# A nanobody at an arginine-bearing surface of toxin CcdB

An arginine projects from a helix of CcdB, a bacterial toxin from Pseudomonadota. A second arginine sits beside it, and nearby loops and strands offer exposed backbone and nonpolar side chains. The binder facing this site is a nanobody (VHH).

Target sequence: MNRFDVVRNGDSASQRRVPYLLIVQSELLADFPTHVVVPLIRQKGVGSTPASLLNPRFDIENETLVMFTQQLAGLPKRYLGKLVCNLEAQRNTIVRALDFLFDGI

Starting nanobody: QVKLEESGGGLVQAGGSLRLSCAASGSLSGAYFMGWFRQAPGKEREFVADIDLQIGDTYYADSVKGRFTIYRDNYKNTVYLQMNSLKPEDTAVYYCNALIIFGLTHYWGQGTQVTVSS

Predicted structure:
């Protein structure tokens, strides 16, 4: 598991609304029993602005998902399904969302 | 603690209608989706419908599209499932579900029986 890996959500009851999980934890911590992730959610309509900094959008498997940064969590490894892609190329967007969550910048 | 209470189940003839209600007591702060799953005897629990509590968009299982409508009461923390054109294969225990997303936390109701006679 690498940082910014996108994996399938292993929780069947939430998969339809939360199809993917974004790993935001360092690779150096890959042996931990839990991983810090951000849910990538299906949300068709526009929520409140100015959520764009906090909740950026990414295209995953030809679908636009919302990074729901305020709902990050440490999840047991069993929730981390198959690797889908990696968003390292979008690092600045992800890090800005995390910075906004924690520092308000 | 969040508690979910379903009501509105019962016995109905095929072609009839029922409305299920799910009332949440306690804090739903952080809850983003509420919906319904169902489980027939000897079957796995299956998704029926849900609604996004923030923006109101809905999803339905293919087996219920056009017959069932999910909606919320904006001030009561209550979600409804209007079930029209009921069929015997809709017979199941219907469970309310709230997804908090944080930690993928689910709250489940105890279920309400829906029985559709032919």
């Amino acid at each position: 598991m690498n940082r910014f890996d996108v994996v399938r959500n292993g929780d069947s009851a939430s998969q339809r609304r939360v199809p993917y999980l974004l790993i935001v934890q360092s690779e150096l911590l890959a042996d931990f029993p839990t991983h810090v992730v951000v849910p990538l959610i299906r949300q068709k309509g526009v929520g409140s602005t100015p959520a764009s900094l906090l909740n950026p959008r990414f295209d995953i498997e030809n679908e636009t998902l919302v990074m729901f940064t305020q709902q990050l969590a440490g999840l047991p490894k069993r929730y981390l399904g198959k690797l889908v892609c990696n968003l390292e190329a979008q690092r600045n967007t992800i890090v800005r969302a995390l910075d906004f969550l924690f520092d308000g910048i | 603690q969040v508690k979910l209470e379903e009501s509105g189940g019962g016995l109905v003839q095929a072609g009839g209608s029922l409305r299920l209600s799910c009332a949440a007591s306690g804090s739903l702060s952080g809850a983003y989706f509420m919906g319904w799953f169902r489980q027939a005897p000897g079957k796995e629990r299956e998704f029926v419908a849900d609604i996004d509590l923030q923006i109101g968009d809905t999803y339905y299982a293919d087996s219920v599209k056009g017959r069932f409508t999910i909606y919320r009461d904006n001030y009561k923390n209550t979600v409804y499932l209007q079930m029209n054109s009921l069929k015997p294969e809709d017979t199941a225990v219907y469970y309310c579900n709230a997804l908090i997303i944080f930690g993928l936390t689910h709250y489940w109701g105890q279920g309400t029986q829906v029985t559709v006679s032919s």

Every structure and outcome here is computed, with effects on binding judged from predicted interfaces rather than measured. Numbering runs sequentially along each chain, not by an antibody scheme.

That first arginine is the target's Arg17, which initially meets the binder's Phe33 in CDR1 and Asp50, Asp57 and Tyr59 in CDR2. Each trial mutates the reference, the best nanobody so far, which is replaced only when a variant ranks better.

## Trial 1: G30D/D50V

The binder's Gly30, in CDR1, has no steady contact, while Asp50 forms a salt bridge with target Arg17. With both mutated, the design ranks far worse and has no reliable pose. Loss of the bridge is a plausible cause, though the two effects cannot be separated here.

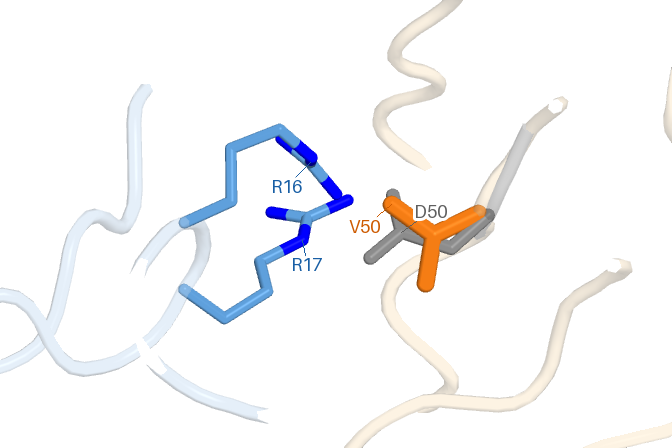
D50V overlaid on the earlier pose, with the old side chain gray, the new one orange, and target Arg16 and Arg17 blue. In every panel, a dashed line is a polar contact in that particular model; the text follows the consensus of the predictions, so the two can differ.

## Trial 2: D57G

Glycine replaces the binder's Asp57, which pairs with target Arg17 and hydrogen-bonds to the target backbone at Lys44. The variant comes out far behind in the prediction. It cannot be placed with confidence, suggesting that these polar links help to seat the starting design.

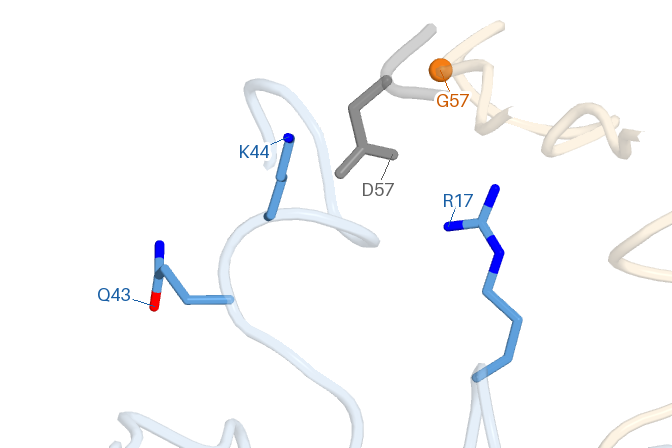
D57G beside target Arg17, Gln43 and Lys44.

## Trial 3: D52N/F102R

Asp52 in CDR2 only grazes target Arg17 and Gln43, and Phe102 in CDR3 hydrogen-bonds through its backbone to target Gln71. The double mutant ranks better and becomes the reference.

Asn52 now bonds to the backbone of target Gly45. Arg102 keeps the Gln71 bond, rests against that residue and adds bonds to the target backbone at Gln70 and Leu72, while binder Asp57 loses its hold on target Lys44. Both new side chains are hydrogen-bond donors suited to exposed carbonyls, so either may explain the gain.

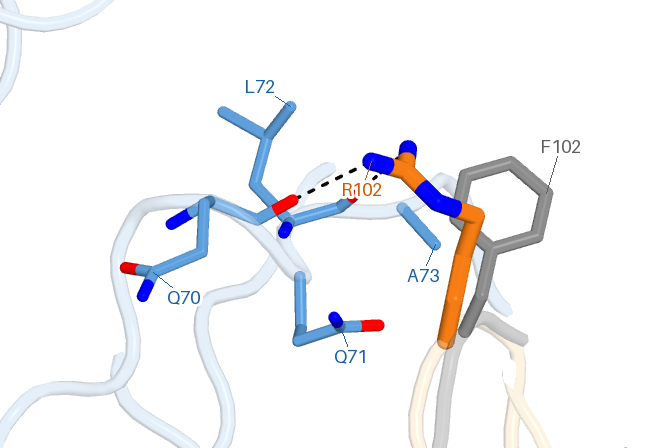
F102R beside target Gln70, Gln71 and Leu72.

## Trial 4: F33D/D50R

The binder's Phe33 lies against target Arg17, and Asp50 pairs with its charge. Changing them to aspartate and arginine ranks far worse. No dependable complex emerges, probably because Arg50 confronts a like charge and an acid at position 33 cannot compensate.

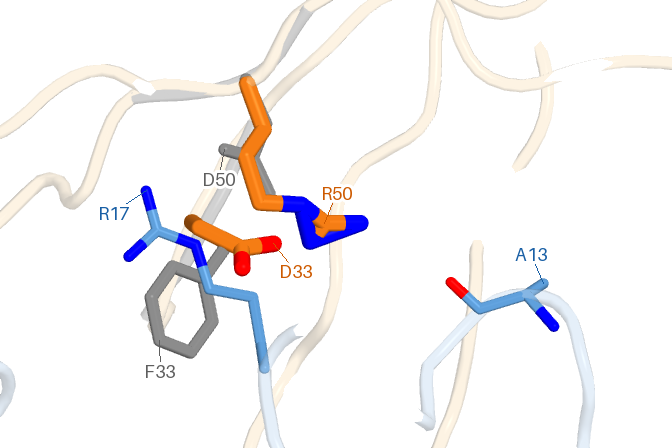
F33D/D50R overlaid on the earlier pose, near target Ala13 and Arg17.

## Trial 5: L104P

Leu104 in CDR3 nestles against target Val18, Leu75 and Tyr79. Proline here puts the design far behind in the prediction, with its placement uncertain. It likely gives up nonpolar contact and may also distort the loop.

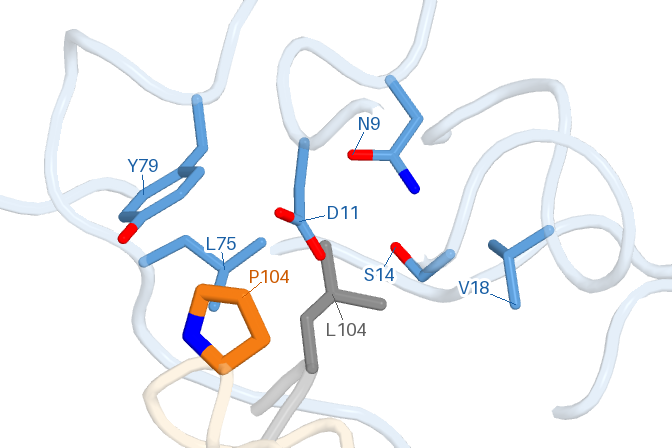
L104P with target Val18, Leu75 and Tyr79.

## Trial 6: D50V

This time the binder's Asp50, bridged to target Arg17, is mutated alone. The variant ranks far worse and lacks a credible pose. Valine is thus damaging by itself, presumably because it cannot answer the arginine's charge.

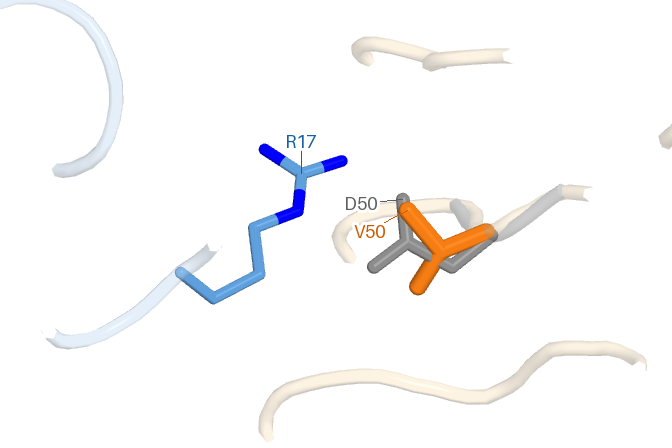
D50V overlaid on the earlier pose, facing target Arg17.

## Trial 7: T58G/Y59K

In CDR2, Thr58 just brushes target Arg17 and Tyr59 leans on target Arg16. The mutated pair comes out behind in the prediction. Gly58 remains peripheral, while Lys59 touches Arg17 and brings positive charge close to both it and target Arg42. Repulsion and loss of the ring are likely costs, although glycine may also loosen the backbone.

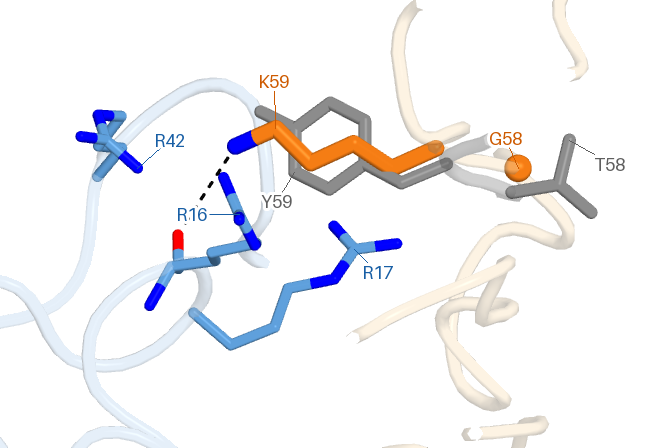
T58G/Y59K near target Arg16, Arg17 and Arg42.

## Trial 8: I55H/L99E

Ile55 in CDR2 covers target Gly45 and Gly47, and Leu99 in CDR3 touches target Ser14. Histidine and glutamate in their places rank far worse, leaving the pose unresolved. Burying a charge at position 99 could be costly, but the histidine may share the blame.

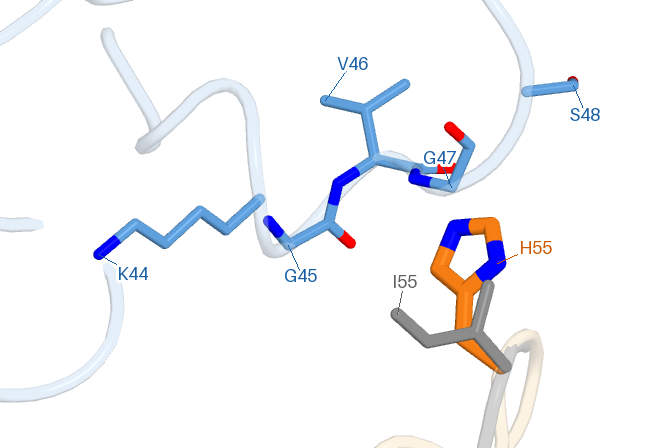
I55H overlaid on the earlier pose, along target residues Lys44 to Ser48.

## Trial 9: A31V/I55Q

Ala31 in CDR1 makes no lasting contact, while binder Ile55 lies on target Gly45 and Gly47. This pair of mutations comes out ahead in the prediction and is carried forward. Val31 still has no steady partner, and Gln55 touches target Val46 and Gly47. The contacts do not explain the gain.

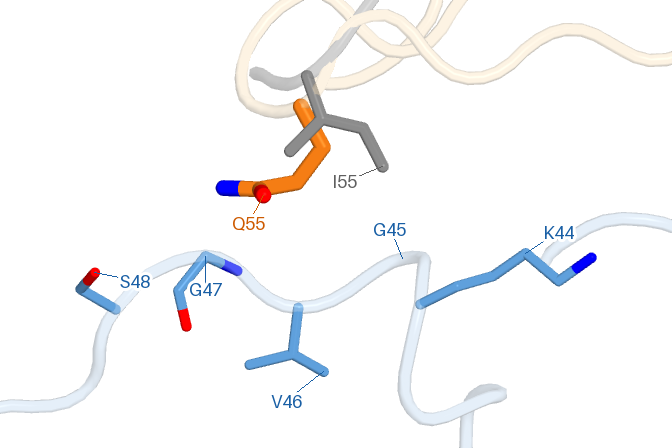
I55Q along target residues Lys44 to Ser48.

## Trial 10: R102Y

Tyrosine replaces the binder's Arg102, which bonds to target Gln70, Gln71 and Leu72. The result ranks worse. Tyr102 preserves the Gln71 contacts but loses the bonds to the flanking backbone. Phenylalanine lacked them too, so arginine's advantage probably lies in reaching those carbonyls.

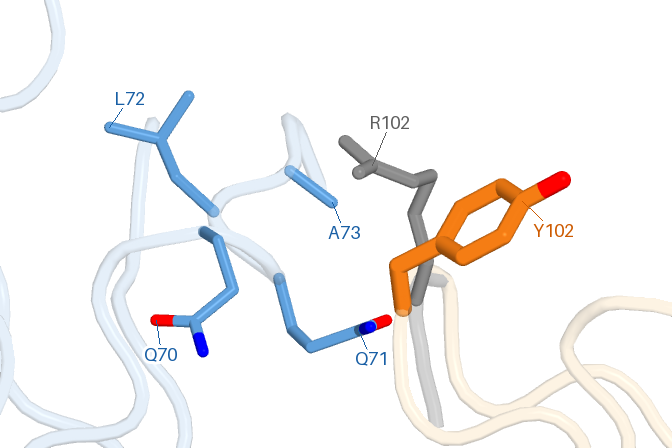
R102Y beside target Gln70, Gln71 and Leu72.

## Trial 11: F33R/D50K

The binder's Phe33 and Asp50, both in contact with target Arg17, become basic residues. In the prediction the variant comes out far behind, with no convincing pose. The likely reason is that a salt bridge gives way to a cluster of like charges.

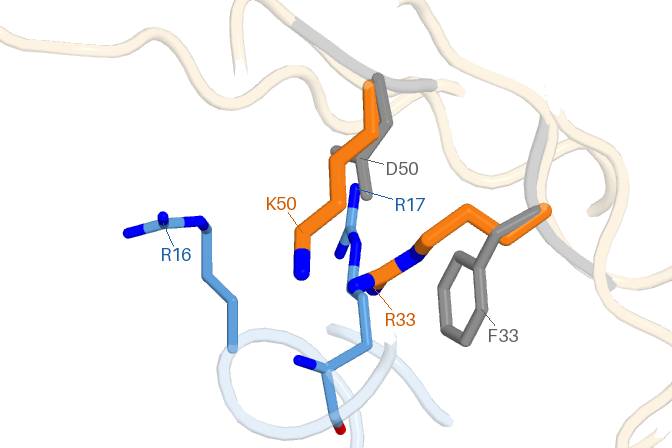
F33R/D50K overlaid on the earlier pose, near target Arg16 and Arg17.

## Trial 12: I101W

Ile101 in CDR3 fits among target Val18, Pro39, Phe68 and Gln71. Tryptophan at this position ranks far worse. It reaches target Leu21 but leaves Phe68, and other contacts shift: binder Tyr32 also loses Phe68, and binder Asn52 loses its bond to target Gly45. The ring appears too bulky to fit without displacing its neighbours.

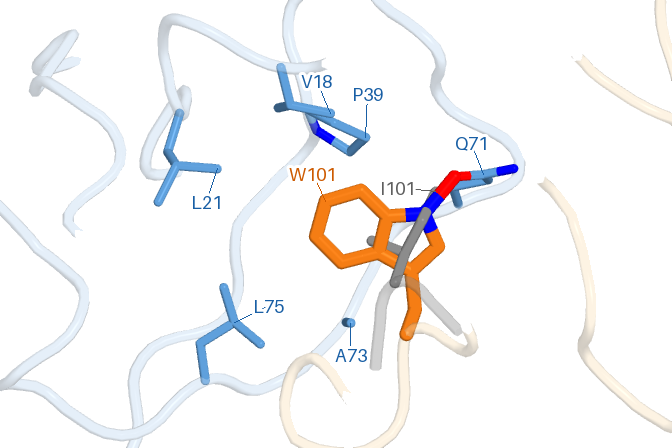
I101W among target Val18, Leu21, Pro39 and Gln71, with the old binder overlaid on the new pose.

## Trial 13: F33Y/L99F

The binder's Phe33 rests on target Arg17, and Leu99 on target Ser14. With tyrosine and phenylalanine in these places, the design ranks better and takes over as the reference.

Tyr33 keeps the Arg17 contact, while Phe99 spans target Ser14, Arg17 and Val18. Binder Asp50 now bridges to target Arg16 as well as Arg17, though binder Phe47 parts from Arg16. Fuller packing around the helix may be responsible, but neither mutation is tested alone.

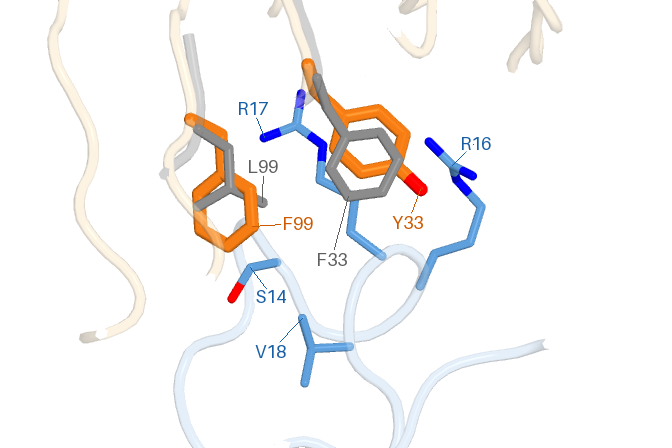
F33Y/L99F with target Ser14, Arg16, Arg17 and Val18.

## Trial 14: D57R/I101K

By now the binder's Asp57 only skims target Lys44, while Ile101 remains among target Val18, Pro39, Phe68 and Gln71. Making both basic ranks far worse, and no trustworthy pose is found. Lysine in a largely nonpolar patch is a likely penalty, and Arg57 may add repulsion.

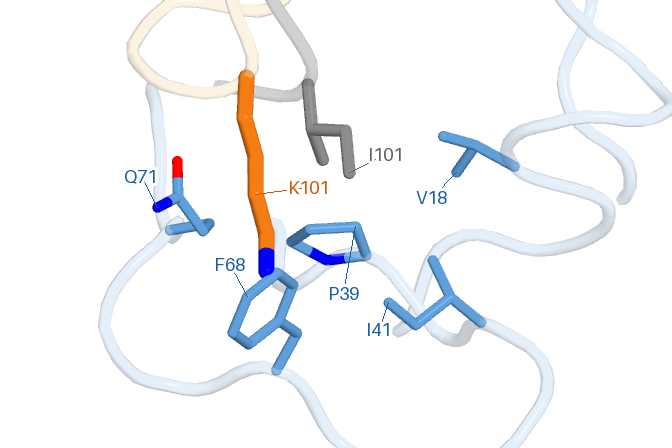
I101K overlaid on the earlier pose, among target Val18, Pro39, Ile41 and Phe68.

## Trial 15: D50N/G103S

The binder's Asp50 pairs with target Arg16 and Arg17, and Gly103 in CDR3 scarcely reaches target Ala73 and Leu75. The double mutant comes out far behind in the prediction and has no settled placement. Asparagine keeps aspartate's shape, which suggests that the charge matters, although serine could also strain or crowd CDR3.

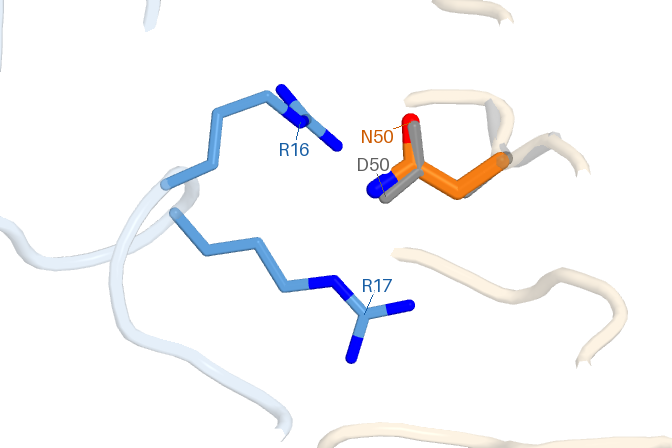
D50N overlaid on the earlier pose, facing target Arg16 and Arg17.

## Trial 16: Q55I

The binder's Gln55 bonds to the backbone of target Lys44 and touches target Gly45 and Gly47. Restoring isoleucine ranks better, and the mutation is kept. Ile55 retains only the Gly45 contact, so the contacts offer no clear reason. Glutamine's hydrogen bond may simply not repay the cost of shedding water in this setting.

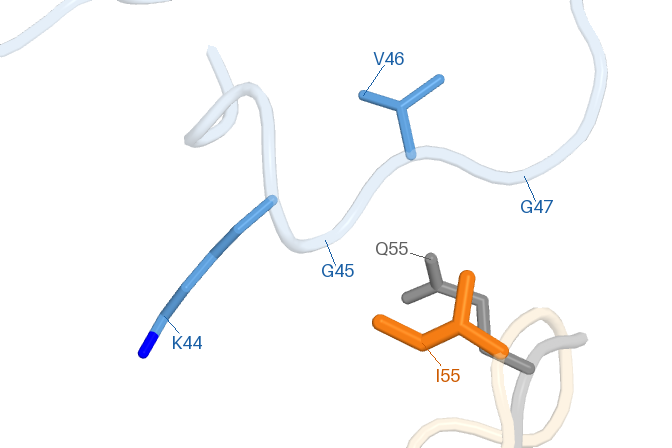
Q55I along target residues Lys44 to Gly47.

## The resulting design

The best design overall carries A31V/F33Y/D52N/L99F/F102R. It ranks far better than the start, and its interface is predicted with confidence.

Final nanobody: QVKLEESGGGLVQAGGSLRLSCAASGSLSGVYYMGWFRQAPGKEREFVADINLQIGDTYYADSVKGRFTIYRDNYKNTVYLQMNSLKPEDTAVYYCNAFIIRGLTHYWGQGTQVTVSS

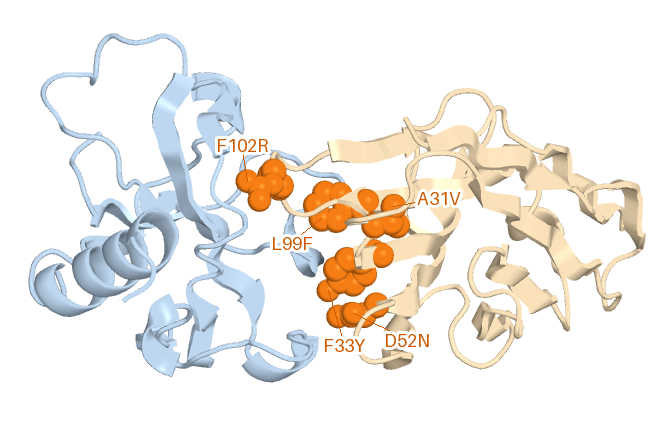
The whole final complex, with the target pale blue, the binder pale orange and side chains that differ from the start as orange spheres.

## What CcdB wants from a binder

The predictions favor an aspartate at binder position 50, facing target Arg16 and Arg17, with the binder's aromatic Tyr33, Tyr59 and Phe99 packed around those arginines. In CDR3 they favor aliphatic side chains, Ile101 and Leu104, on the nonpolar surface around target Val18. Exposed target backbone is best met with hydrogen-bond donors: binder Arg102 at target Gln70 and Leu72 and, less certainly, binder Asn52 at target Gly45. At binder position 55, isoleucine is preferred to glutamine in the final setting.

The predictions disfavor removing the binder's acid at position 50, or at 57 while it pairs with target Arg17, and placing tryptophan at 101 or proline at 104. On the evidence of paired mutations, they also disfavor positive charge beside the target's arginines and charged side chains at binder positions 33, 99 and 101.